The target is SH1084, an uncharacterized protein from Staphylococcus haemolyticus: MTKKVAIILSNEFEDIELTSPKEAIEEAGFETEIIGDTANAEVVGKHGEKVIVDVSIADAKPEDYDGLLIPGGFSPDHLRGDAEGRYGTFAKYFTKNDVPAFAICHGPQILIDTDDLNGRTLTAVLNVRKDLSNAGANVVDESVVVDKNIVTSRTPDDLDDFNREIVKQLQA

The starting design is a 67-residue helical minibinder: LSPYYRRVLRQLRGYYRLFRRRGNRAIASYARLVARIIERRYLATGDLRFVARRFNRFARIARHYLQ

Computed backbone of the complex, before any changes:
């Protein structure tokens, strides 16, 4: 049985925060699907990396996935701009049901919209840490933070630690 | 082993060392991940097209971080 990881994504993602963990997940033998506003649409990273949306958020069922990956950059800001809050609702499945959720840099902003952060220990890029704290999280400054099913990291410099914990969660 | 494959691995090791010296851990780590992926796939399949595609993707992304 091959595990599959959902990747919620919009334009202006930090390129390596997508490509590095996506490639680590696939190298470990797991599948990935990119979820965005419109199936088959192209999304473009801050540095020009282009990827195609596999499934629209309207059609995506979170229970079809064994994990969630949230890259940073400005992509999380765009996703949170969804008028119906669909990406936060999608992510809430993972936080509520103890299904692995992996977020880096600005990616943890999405987890604010789950309303499930009270008492959880997380990290993120510096800019987002106060927001997470105000949302009820215990915020720490570490390269990777594992709180049961939630794995968070701060910046691209943390990707080795981040990828290791992602693969560990998926192999369990 | 293909000379092309060996050359790609040497280039990735070079990128790793270069970015380590510059203090760019992110790209250095990415070079190491890509080298591992290429090695495993090439040793299993001999697929030089895969080796080229994955190396070219790495190089494209790495250019964003060279100044």
């Amino acid at each position: 049985m091959t595990k599959k990881v959902a990747i919620i994504l919009s334009n202006e993602f930090e390129d390596i925060e997508l490509t590095s963990p996506k490639e680590a997940i696939e190298e470990a033998g797991f599948e990935t699907e990119i979820i965005g506003d419109t199936a088959n649409a192209e999304v473009v990273g801050k540095h020009g990396e282009k990827v195609i949306v596999d499934v629209s958020i309207a059609d995506a069922k979170p229970e079809d996935y064994d994990g969630l990956l949230i890259p940073g950059g400005f992509s999380p800001d765009h996703l949170r701009g969804d008028a119906e809050g669909r990406y936060g609702t999608f992510a809430k499945y993972f936080t509520k049901n103890d299904v692995p959720a992996f977020a880096i840099c600005h990616g943890p902003q999405i987890l604010i919209d789950t309303d499930d952060l009270n008492g959880r220990t997380l990290t993120a890029v510096l800019n987002v840490r106060k927001d997470l704290s105000n949302a009820g999280a215990n915020v720490v400054d570490e390269s990777v933070v594992v709180d049961k099913n939630i794995v968070t990291s701060r910046t691209p410099d943390d990707l080795d630690d981040f990828n290791r914990e992602i693969v560990k969660q998926l192999q369990a | 082993l293909s000379p092309y494959y060996r050359r790609v691995l040497r280039q990735l090791r070079g990128y790793y060392r270069l970015f380590r010296r510059r203090g760019n851990r992110a790209i250095a780590s990415y070079a190491r991940l890509v080298a591992r992926i290429i090695e495993r796939r090439y040793l299993a399949t001999g697929d030089l097209r895969f080796v080229a595609r994955r190396f070219n993707r790495f190089a494209r992304i790495a250019r964003h971080y060279l100044q």

The site is largely acidic. One target helix presents Ile16, Thr19, Ser20, Glu23 and Glu27, flanked by patches around His47 and Glu49 and around Pro156 and Asp160. The binder's second helix lays Tyr30 against that central helix, while its third reaches His47 and Glu49.

All structures and binding effects here are computed, not measured. Each trial alters the reference, meaning the best design so far.

## Trial 1: A26S and L33Y

Together, A26S and L33Y are predicted to reduce affinity sharply. In the reference, the binder's Ala26 rests against target Pro156, and its Leu33 against target Ser20. The variant cannot be placed reliably. Added polarity or bulk may disturb a close fit, but neither swap can be singled out.

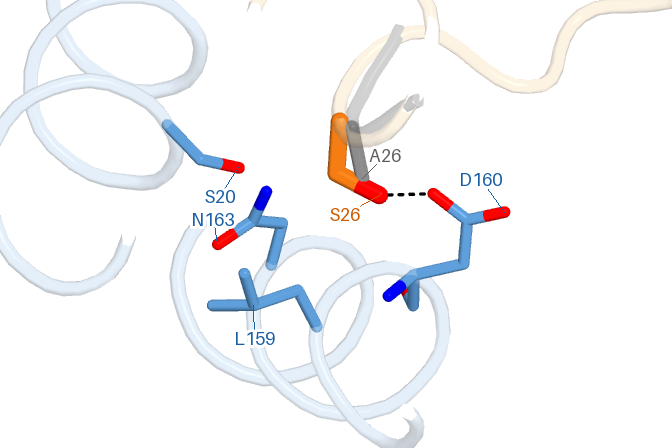
A26S, with the old binder overlaid on the new pose, showing the old side chain in gray, the new in orange, and target Ser20, Leu159, Asp160 and Asn163 in blue. In every panel, a dashed line is a polar contact in that particular model; the description keeps to bonds found in a majority of the models.

## Trial 2: H64R

According to the prediction, H64R makes the binder better at holding the target. On the third helix, His64 touches target His47 and hydrogen-bonds to its backbone. Arg64 lies against target His47 and Gly48, bonds to the Gly48 backbone and forms a salt bridge with Glu49. Its reach and positive charge probably suit this acidic edge. The variant becomes the reference.

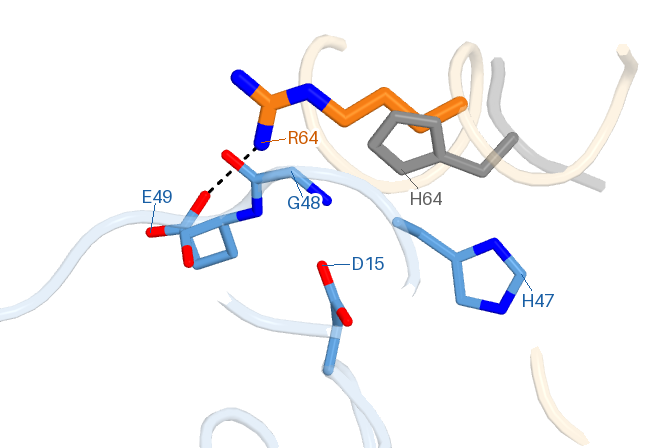
H64R beside target Asp15, His47, Gly48 and Glu49.

## Trial 3: I61L

Modelled engagement of the target wanes with I61L. The binder's Ile61 touches target Thr19 and Glu49, while Leu61 keeps only Thr19. Binder Tyr30 also loses its hydrogen bond to Thr19, suggesting that moving a side-chain branch can shift the neighboring helix. Ile61 stays.

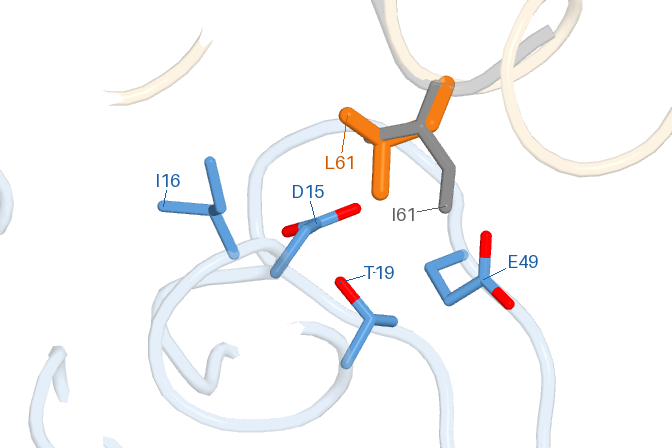
I61L among target Asp15, Ile16, Thr19 and Glu49.

## Trial 4: R36K and I37T

For predicted binding, R36K with I37T is very harmful. On the second helix, Arg36 has no lasting target contact, while Ile37 leans on target Glu27. Threonine offers less nonpolar surface, but without a dependable model of the complex the cause is uncertain. Both swaps are dropped.

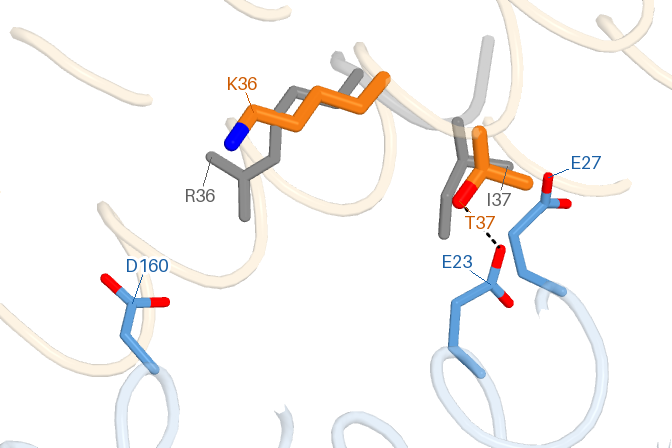
I37T and R36K with target Glu23, Glu27 and Asp160.

## Trial 5: R64Q

Compared with the reference, R64Q is predicted to lower affinity. Glutamine contacts target His47 much as the original histidine does, giving up arginine's hold on Gly48 and Glu49. That supports the idea that a long, charged side chain helps here. Arg64 stays.

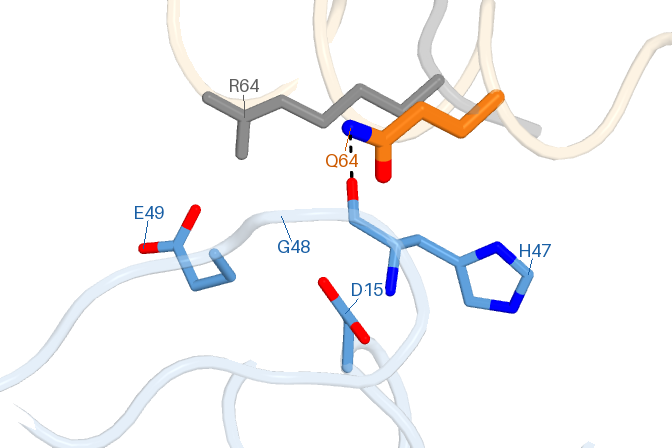
R64Q beside target Asp15, His47, Gly48 and Glu49.

## Trial 6: Y30R and L33S

In the model, Y30R and L33S make the binder far worse at holding the target. Binder Tyr30 covers target Ile16, Ser20 and Glu23 and hydrogen-bonds to Thr19 and Glu23, with binder Leu33 packed alongside. No trustworthy placement emerges after the swaps, so the pair is discarded. Extra positive charge apparently cannot replace that packing.

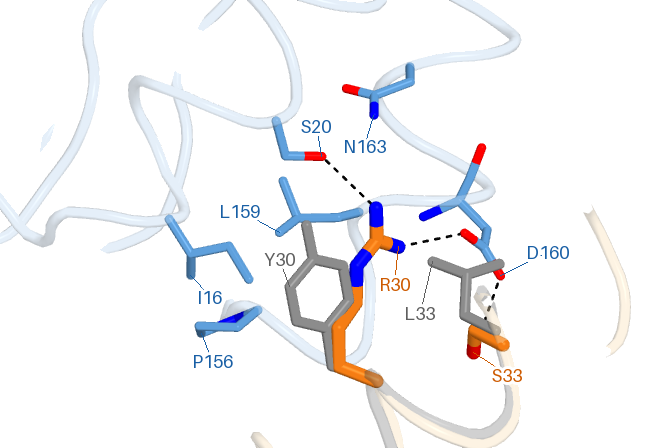
Y30R and L33S, with the old binder overlaid on the new pose, near target Ile16, Ser20, Pro156 and Asp160.

## Trial 7: I37T

Computed engagement weakens with I37T alone. Threonine keeps isoleucine's contact with target Glu27 and adds a hydrogen bond to Glu23. Meanwhile, binder Tyr30 loses its own bond and packing with Glu23, so the new bond may come at a neighbor's expense. The reference stands.

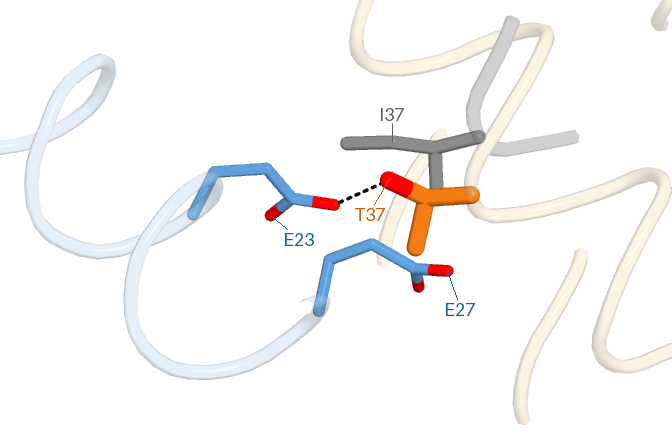
I37T facing target Glu23 and Glu27.

## Trial 8: I27M, R36K, I37T and I61L

For predicted binding, combining I27M, R36K, I37T and I61L is slightly beneficial. Met27 preserves the contact with target Ile16, and Lys36 grazes target Glu27. Thr37 trades target Glu27 for a hydrogen bond to Glu23, while Leu61 moves from target Thr19 and Glu49 to Asp15.

I37T and I61L each fare worse alone, so their effects seem to depend on their surroundings. No single swap can take the credit, and all four enter the reference.

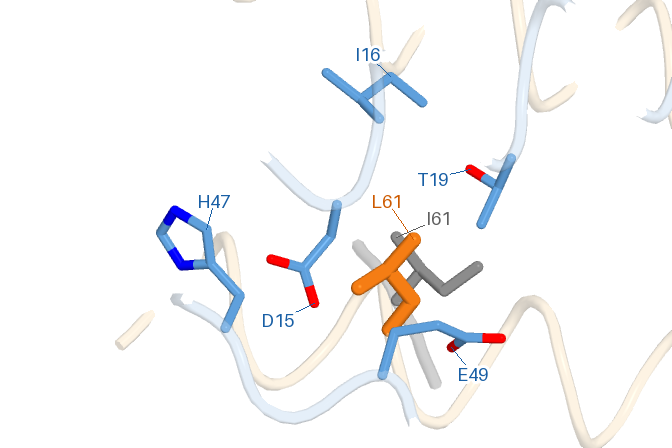
I61L with target Asp15, Ile16, Thr19, His47 and Glu49.

## Trial 9: F50W

F50W is predicted to enhance affinity slightly. Neither aromatic side chain at this third-helix position keeps in contact with the target. Binder Arg57 gains a salt bridge to target Glu49, so the effect may be indirect. Trp50 is carried forward.

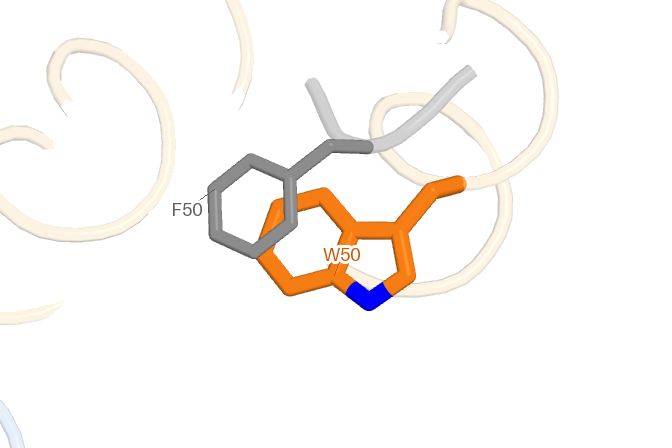
F50W, with no target residue close enough to draw.

## Trial 10: K36R and T37V

According to the prediction, K36R and T37V loosen the binder's hold. Arg36 adds a salt bridge to target Glu27, but binder Arg40 loses its own. Valine resembles threonine in shape yet lacks the hydroxyl that, in the current reference, bonds to target Glu23 and Glu27. Either loss could matter, and neither swap is kept.

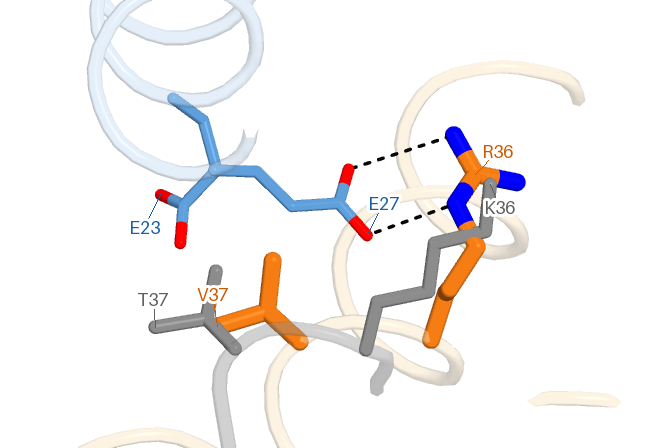
T37V and K36R facing target Glu23 and Glu27.

## Trial 11: Y30Q and L33N

Modelled engagement declines with Y30Q and L33N. Gln30 touches target Ile16 and bonds to Glu23, but lacks the ring's packing against Thr19 and Ser20. Asn33 exchanges leucine's contacts with target Glu23 and Ala24 for a bond to Asp160, and binder Thr37 loses its hydrogen bonds. The new polar contacts seem a poor trade, and the reference stands.

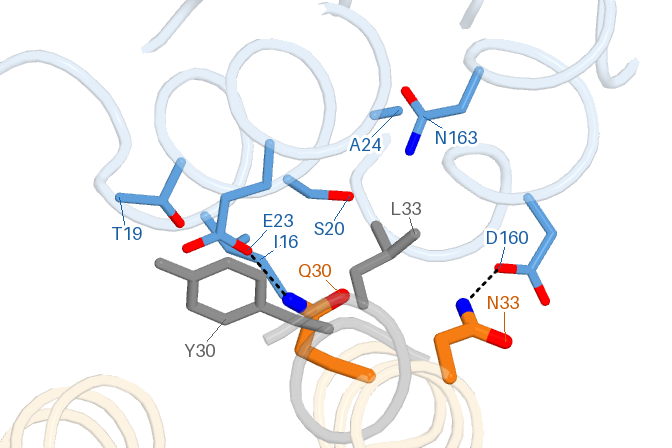
Y30Q and L33N with target Ile16, Thr19, Ser20, Glu23, Ala24 and Asp160.

## Trial 12: L18R and N56A

For computed binding, L18R with N56A is beneficial. These positions, on the binder's first and third helices, have no persistent target contact before or after, so contacts do not explain the gain. Added positive charge might attract the acidic site from a distance, though neither swap is tested alone. Both join the reference.

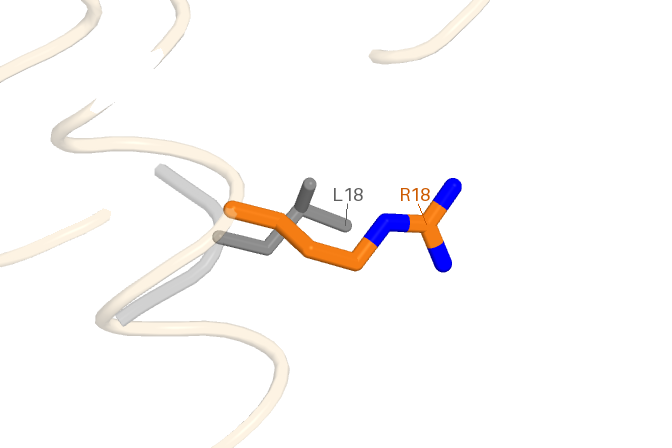
L18R, with no target residue near enough to show.

## Trial 13: Y30V, K36N, R57Y and R64Q

Together, Y30V, K36N, R57Y and R64Q are predicted to reduce affinity greatly. They remove the binder's central ring, along with positive side chains that meet target Glu27, Glu49 and His47. The variant has no reliable bound arrangement, plausibly because packing and charge attraction both suffer. None of the swaps is kept.

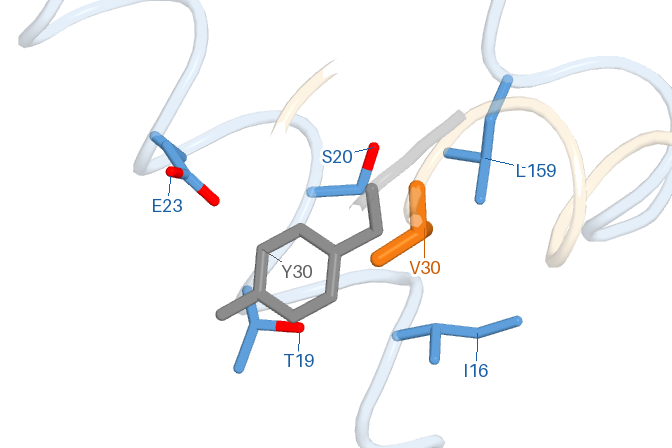
Y30V with target Ile16, Thr19, Ser20, Glu23 and Leu159.

## Trial 14: K36R, T37I, L61I and R64H

In the prediction, restoring starting residues through K36R, T37I, L61I and R64H makes the binder much worse at holding the target. Arg36 loses touch with target Glu27, and Ile37 cannot make threonine's hydrogen bonds. Ile61 shifts from target Asp15 to Thr19, while His64 gives up target Gly48. These changes probably add up, despite binder Tyr30 regaining hydrogen bonds. The reference stands.

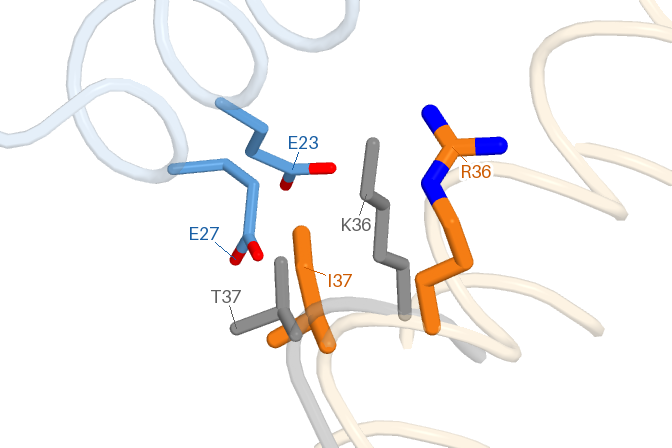
T37I and K36R beside target Glu23 and Glu27.

## Trial 15: L1M

Predicted engagement stays about the same with L1M. Neither side chain at the binder's tip has a stable target contact. Binder Arg64 regains a salt bridge to target Glu49 without evident benefit, and Leu1 stays.

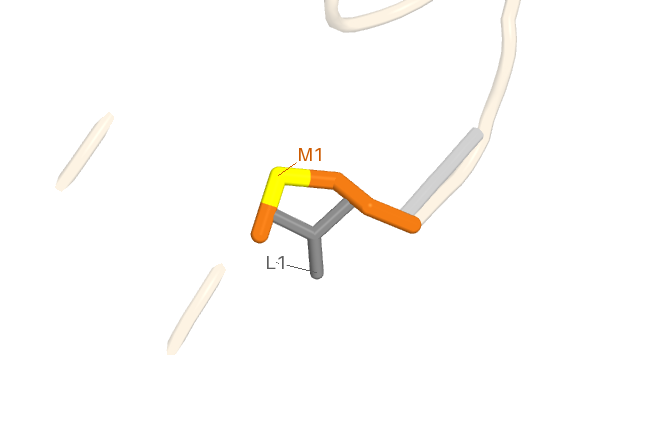
L1M, with no target residue close enough to appear.

## What this target wants

The best design comes from trial 12 and is predicted to bind far better than the start. It carries L18R, I27M, R36K, I37T, F50W, N56A, I61L and H64R.

Its sequence is: LSPYYRRVLRQLRGYYRRFRRRGNRAMASYARLVAKTIERRYLATGDLRWVARRFARFARLARRYLQ

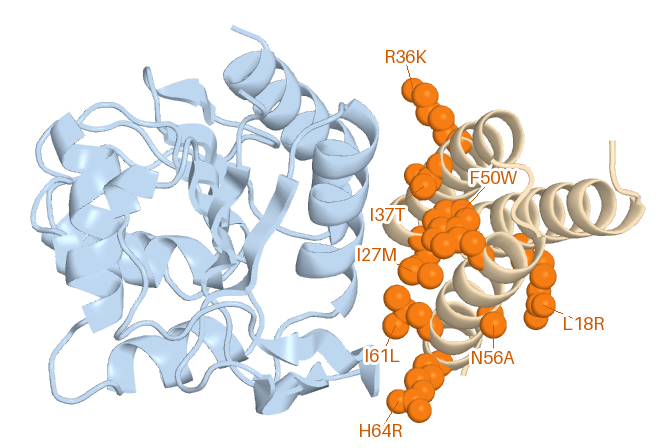
The final complex, with the target in pale blue, the binder in pale orange and side chains changed from the start as orange spheres.

The predictions favor a closely packed center on the binder's second helix. Aromatic Tyr30 spans target Ile16, Thr19, Ser20 and Glu23, small Ala26 meets target Pro156, and nonpolar Met27 meets target Ile16. On the third helix, Leu61 rests against target Asp15, and Tyr65 hydrogen-bonds to target Glu14 and His47.

Around that center, they favor positive charges and hydrogen-bond donors. Binder Arg40, Arg54 and Arg57 pair with target Glu27, Glu23 and Glu49 respectively, and binder Ser29 bonds to target Asp160. At binder position 64, arginine outperforms both histidine and glutamine. Binder Thr37 bonds to target Glu23 and Glu27, although it, like Leu61, is favored only in combination with other swaps.

The predictions disfavor every variant that replaces binder Tyr30 or Leu33, though neither is changed alone. They also argue against trading broad packing for scattered polar contacts, or adding a bond that costs a neighbor its own.